Researcher: The target is a DNA alkylation repair protein from Bacillota, and its mostly helical site mixes hydrophobic side chains with charged ones. How does a minibinder cover the former without stranding the latter away from water?

The target sequence is: MTCNEIISQLQAMSSEKHKANVIKLGIPEENSIGVSTTEIRALAKKIEKSQDLAYELWQSGYHEARLLAVLLFDKKKTTLEEVDTLMSDVVSWDLCDHLCKNLIVKMKDFDQLITLWITSQHTYKNGALLR

The starting binder, 94 residues long, is: MGMPEVAILRAILNDPELLEEQMKFAEPYGNEEARRKGEEAGERFIKAKTPEENEKIVEEYQKAVGVDDFLFLAMNQIFAFGKVMKKEFERAAQ

Modelled complex:
């Protein structure tokens, strides 16, 4: 399935109840489709994991496309740099928890990745302050 | 720490298998005082109703420990909060 086909399917699943819930999370209406997490997970099972497709869905800016994208990243191919980039776009707690629970903590060598990630965040922040 | 670090901690604490693995990884980094303060903060953390409260508790803990080393803070938080969480899982299962 292509990114545009998947977004069209998400839009066809829209309900006013779920859209109101997404808006309550602080997501702008133009980025809110209104699809339940149960339906998003069901759709993800029908789609083969792909880094390229996941990034296309993420770049669409739709909240539900980003929730789906997290489930389509291959945890064995995902790097700390990629996760840092995704996290920089996250502005809601539900998406942050979802990204951490479904991808970050499941990545290969998570123990070593969390150590590097924390150290990198600290070093970059301290370096900026020293300039 | 911000939203991502708190969300990672929440994910670890809510997955018993992952928590066990992470506590073992964190054990060699131990500091008695940081862990003692961490158990106190951990009790508040698991009872908190919102992620914003979780974030505040973590910030207060890190200031109280006062060590400018995120690895040290993270490892002692994982172990101490994890120890408190494991006790709550065991109590709830009785």
């Amino acid at each position: 399935m292509t990114c545009n086909e998947i977004i069209s399917q998400l839009q066809a699943m829209s309900s006013e109840k779920h859209k109101a819930n997404v808006i309550k999370l602080g997501i702008p209406e133009e980025n809110s489709i209104g699809v339940s997490t149960t339906e998003i997970r069901a759709l993800a099972k029908k789609i083969e994991k792909s880094q390229d497709l996941a990034y296309e869905l993420w770049q669409s800016g739709y909240h539900e496309a980003r929730l789906l994208a997290v489930l389509l990243f291959d945890k064995k191919k995902t790097t700390l740099e990629e996760v840092d980039t995704l996290m920089s776009d996250v502005v809601s707690w539900d998406l942050c928890d979802h990204l951490c629970k479904n991808l970050i903590v499941k990545m290969k060598d998570f123990d070593q990745l969390i150590t590097l990630w924390i150290t990198s965040q600290h070093t970059y922040k301290n370096g900026a302050l020293l300039r | 720490m911000g939203m991502p670090e708190v969300a990672i901690l929440r994910a670890i604490l809510n997955d018993p298998e992952l928590l066990e693995e992470q506590m073992k990884f964190a054990e060699p980094y131990g500091n008695e005082e940081a862990r003692r303060k961490g158990e106190e903060a951990g009790e508040r953390f698991i009872k908190a109703k919102t992620p914003e409260e979780n974030e505040k508790i973590v910030e207060e803990y890190q200031k109280a420990v006062g060590v400018d080393d995120f690895l040290f803070l993270a490892m002692n938080q994982i172990f101490a909060f994890g120890k408190v969480m494991k006790k709550e899982f065991e109590r709830a299962a009785q």

Modeller: We can compare single mutations, each against the parent sequence, meaning the best design so far. All structures and binding outcomes here are computed predictions, and none comes from an experiment.

Researcher: Take R10F, in binder helix 1. R10 forms a salt bridge with target D97.

Modeller: That design scores far below the parent sequence and has no reliable predicted pose. Phenylalanine cannot pair with a carboxylate, so losing the charge partner for D97 is the likely cost.

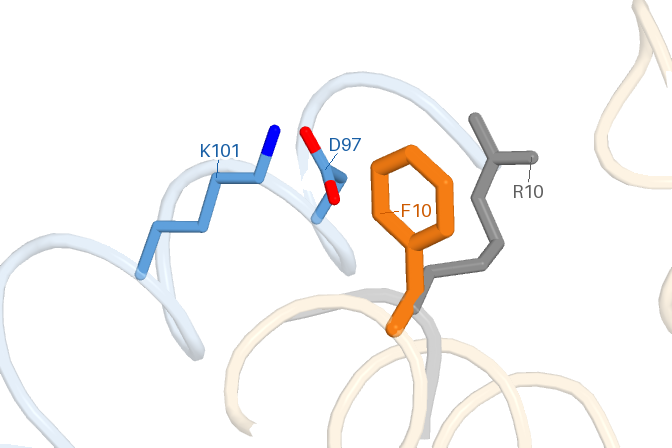
Binder mutation R10F with target D97 and K101, showing the old side chain in gray, the new one in orange and target residues in blue. In every panel, a dashed line is a polar contact in that particular model; the discussion ignores those that don't recur across predictions.

Researcher: Next door, A11 rests against target K101. What about A11E?

Modeller: It also scores far below, and the binder's placement becomes uncertain. Glutamate could in principle pair with lysine, but this spot may lack room for it.

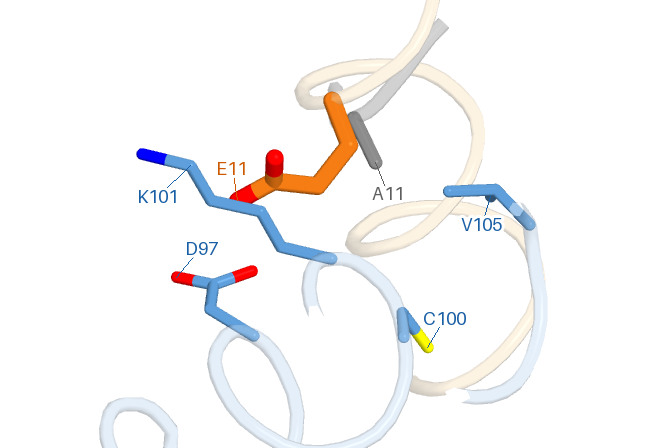
A11E laid onto the parent's pose, with target D97, C100, K101 and V105.

Researcher: V6, also in helix 1, lies against target W93. How does V6L do?

Modeller: It scores about level with the parent sequence, so V6 stays. Leucine meets W93 too, which suggests that either hydrophobic side chain serves.

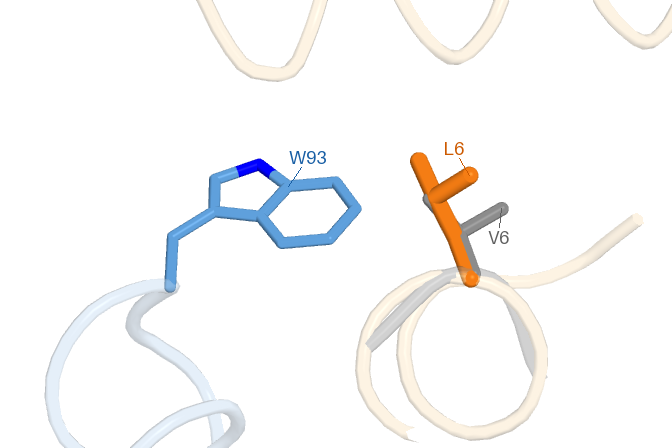
V6L beside target W93.

Researcher: In helix 2, Q22 contacts target F110 and hydrogen bonds to target D111. What does Q22N do?

Modeller: The design scores below the parent sequence. No dependable pose emerges. Asparagine keeps the amide but is one carbon shorter, so it may not reach those partners.

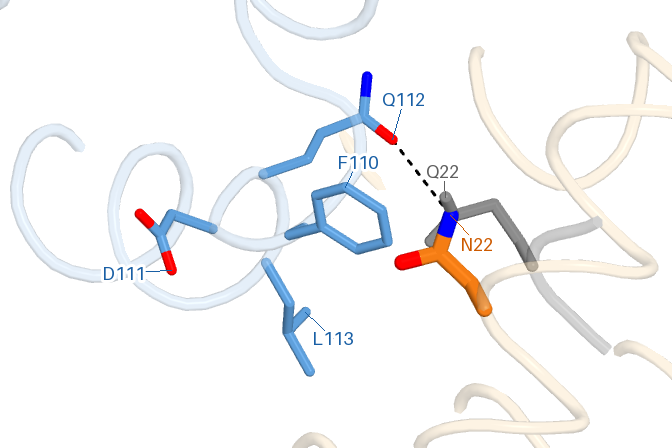
Q22N with target F110, D111, Q112 and L113.

Researcher: F70G removes a ring in helix 5 that sits against target H122. What follows?

Modeller: This one scores above the parent sequence and takes its place. The binder shifts, and G70 only grazes target I118 and H122. The ring may have obstructed a better seating, though the contacts alone do not explain the gain.

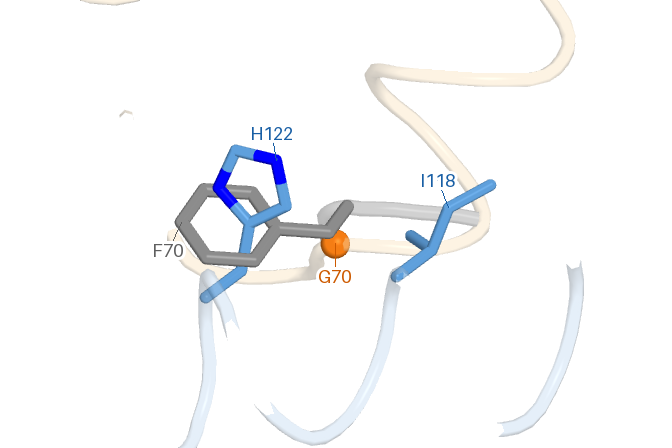
F70G with target I118 and H122.

Researcher: With G70 carried forward, what about A74S? A74, in the same helix, touches target I118.

Modeller: It scores far below the new parent sequence, with no trustworthy pose. A hydroxyl probably suits isoleucine poorly, since it would give up water without gaining a hydrogen bond from that side chain.

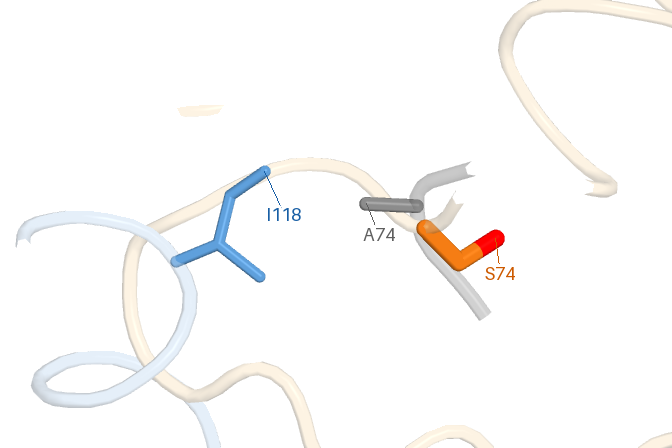
A74S laid onto the parent's pose, with target I118.

Researcher: Back in helix 1, E5 only brushes target H122. And E5D?

Modeller: That scores far below the parent sequence, and its pose is unresolved. The charge is unchanged, so shorter reach or aspartate's weaker preference for helices may matter. So light a contact does not account for the size of the drop.

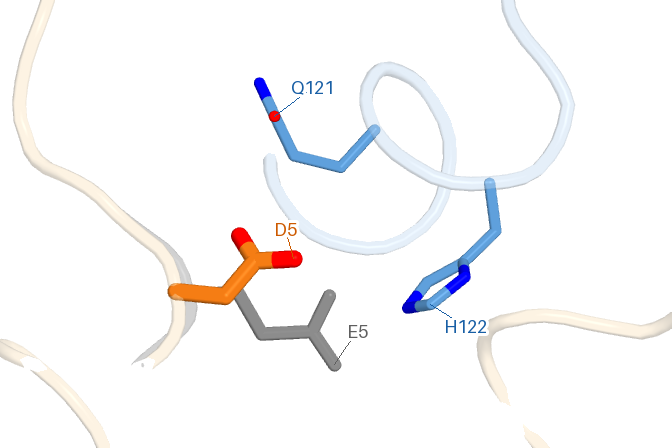
E5D laid onto the parent's pose, with target Q121 and H122.

Researcher: A7, in helix 1, nestles against target C96, D97 and C100. How does A7N fare?

Modeller: It scores far below the parent sequence. The binder cannot be placed with confidence, plausibly because a larger, polar side chain crowds a spot where the two helices come close.

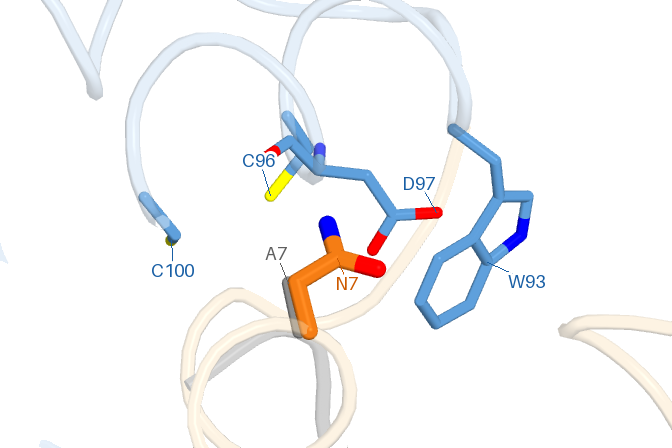
A7N laid onto the parent's pose, with target W93, C96, D97 and C100.

Researcher: M3, near the start of that helix, now lies against target S92, W93 and C96. What happens with M3E?

Modeller: The design scores far below the parent sequence. The pose moves, and E3 retains only W93. A carboxylate is probably a poor substitute for methionine's flexible, nonpolar chain here.

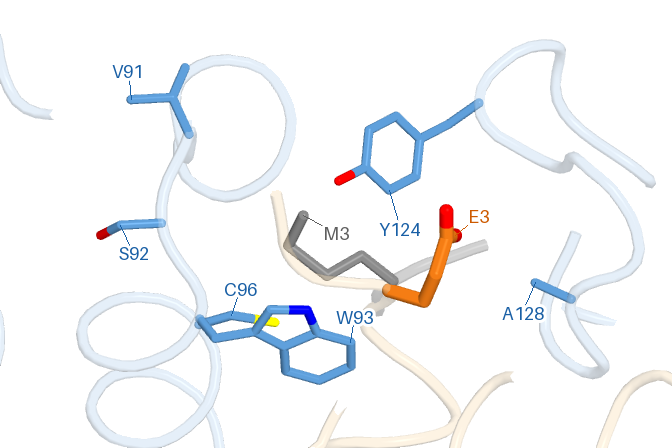
M3E with target V91, S92, W93, C96, Y124 and A128.

Researcher: M1T changes the binder's first residue, in a loop with no consistent target contact. Does it matter?

Modeller: It scores below the parent sequence. The binder repositions, with T1 skimming target V90, V91, S92 and W93. Those faint contacts offer no clear explanation.

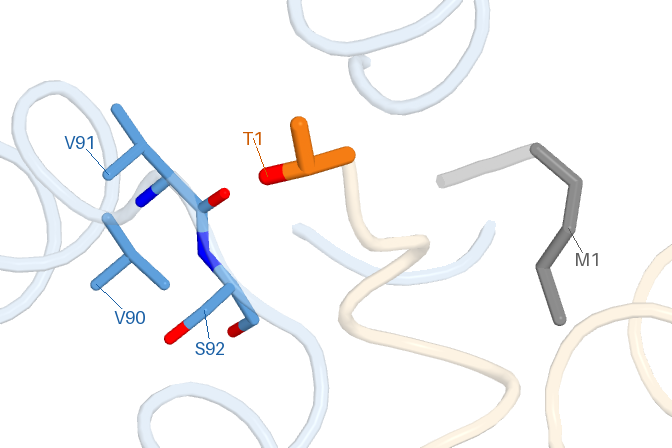
M1T with target V90, V91 and S92, the old binder laid onto the new pose.

Researcher: Return to M3 and its contacts with target S92, W93 and C96. What about M3V?

Modeller: Valine scores below the parent sequence, a smaller drop than with glutamate. In a shifted pose V3 hardly reaches W93, while binder A7 loses target D97 and binder L18 loses target F110. Together, the two mutations suggest that position 3 needs length as well as nonpolar character.

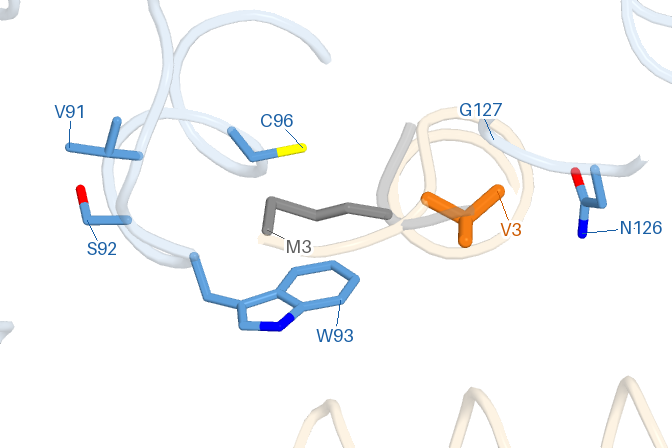
M3V with target V91, S92, W93, C96, N126 and G127.

Researcher: F25, in helix 2, makes only glancing contact with target T115 in the parent sequence. How does F25K compare?

Modeller: It scores above, and the parent sequence now carries F25K+F70G. K25 lies against target D111 and forms a salt bridge with it, although binder L18 loses contact with target F110. Trading an underused ring for a complementary charge probably outweighs that loss.

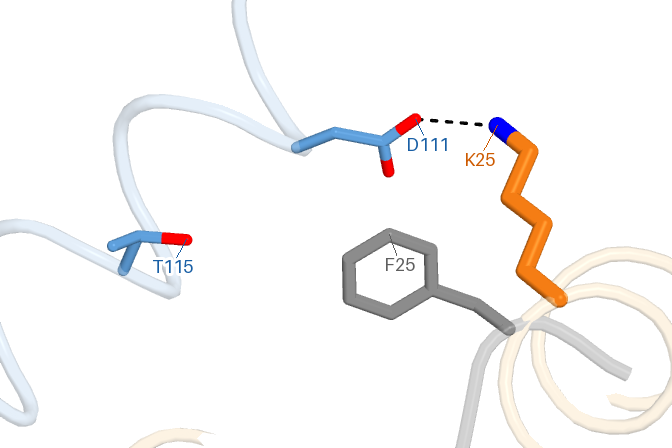
F25K with target D111 and T115.

Researcher: On that background, what does A7E do? A7 still sits against target C96, D97 and C100.

Modeller: The result scores far below the parent sequence. E7 contacts target W93, C96 and D97, bringing its negative charge close to that of D97. Binder I8 loses target C100, while binder L18 regains target F110. Repulsion probably contributes, but neutral asparagine also fares badly, so size may be the shared problem.

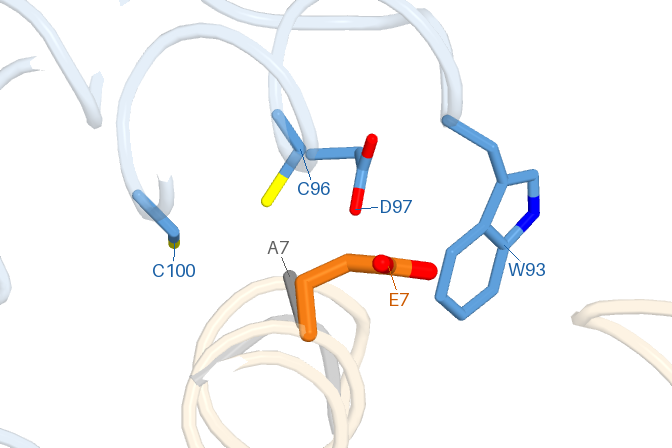
A7E with target W93, C96, D97 and C100.

Researcher: P51, in helix 4, leans on target W93. What about P51R?

Modeller: That design scores far below the parent sequence. R51 keeps the W93 contact and adds a salt bridge to target D97, so the contacts do not explain the drop. Perhaps proline sets the local backbone shape, or the arginine competes with binder R10 for D97.

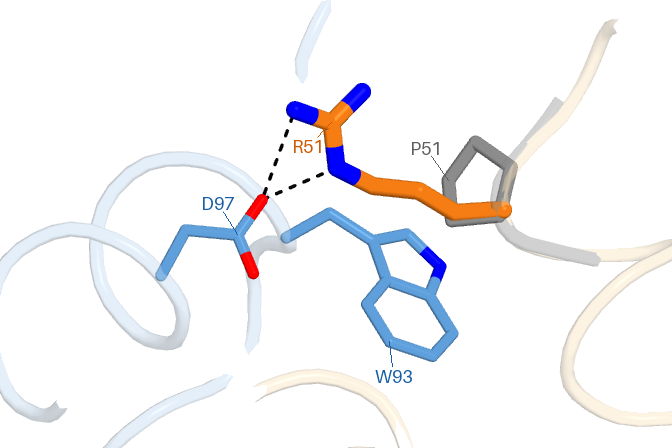
P51R with target W93 and D97.

Researcher: A turn along, E55 also rests on target W93. Does E55Q change anything?

Modeller: It scores about the same as the parent sequence, and E55 is retained. Q55 still meets W93, suggesting that this contact depends more on shape than on charge.

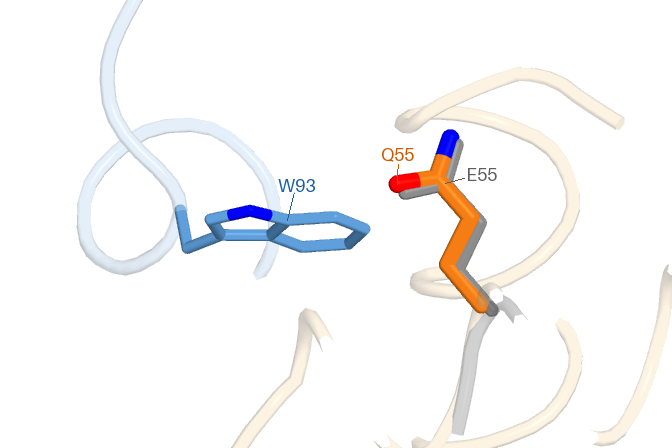
E55Q beside target W93.

Researcher: And A74F, at the helix 5 alanine that touches target I118?

Modeller: It scores above the parent sequence and is kept. F74 spans target I114 and I118, and binder E5 gains a contact with I118. Taken with the serine result, this suggests a position that rewards hydrophobic surface and has room for a ring.

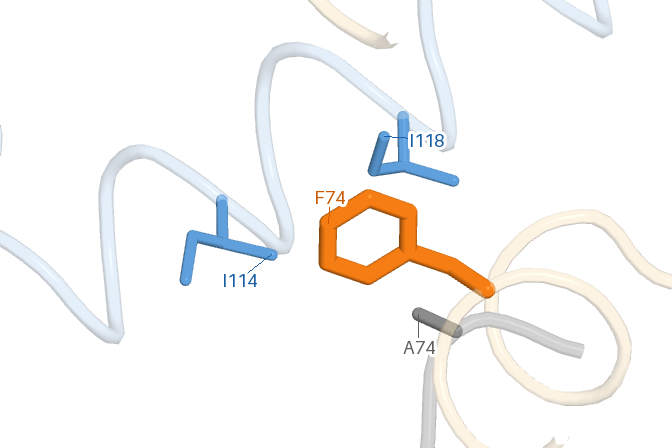
A74F with target I114 and I118.

Researcher: Which design ranks highest overall?

Modeller: F25K+F70G+A74F, which scores far above the starting binder and has a confidently predicted interface.

Its sequence is: MGMPEVAILRAILNDPELLEEQMKKAEPYGNEEARRKGEEAGERFIKAKTPEENEKIVEEYQKAVGVDDGLFLFMNQIFAFGKVMKKEFERAAQ

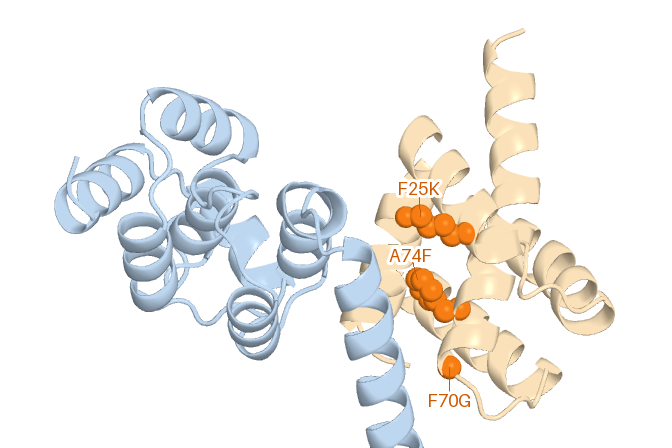
The whole final complex, with the target in pale blue, the binder in pale orange and side chains that differ from the start as orange spheres.

Researcher: So what does this target want from a binder?

Modeller: The predictions favor a closely fitted helix 1, with a long nonpolar M3 against target S92, W93 and C96, a small A7 against C96, D97 and C100, and a positive R10 paired with D97. Binder P4, I8 and I12 add hydrophobic cover over target M87, C100, F110 and W117, though no mutation tests them. Target W93 is flanked by binder V6, P51, E52 and E55, with leucine tolerated at 6 and glutamine at 55.

In helix 2, they favor Q22 as a hydrogen bond partner for target D111 and K25 as its opposite charge. In helix 5, they prefer glycine to phenylalanine at 70, and a large hydrophobic side chain at 74 over target I114 and I118.

On the binder, the predictions disfavor larger polar residues at 7, glutamate at 3 or 11, serine at 74 and shortened side chains at 3, 5 or 22. They also count against removing the charge at 10, threonine at 1, and arginine at 51, even with its added salt bridge.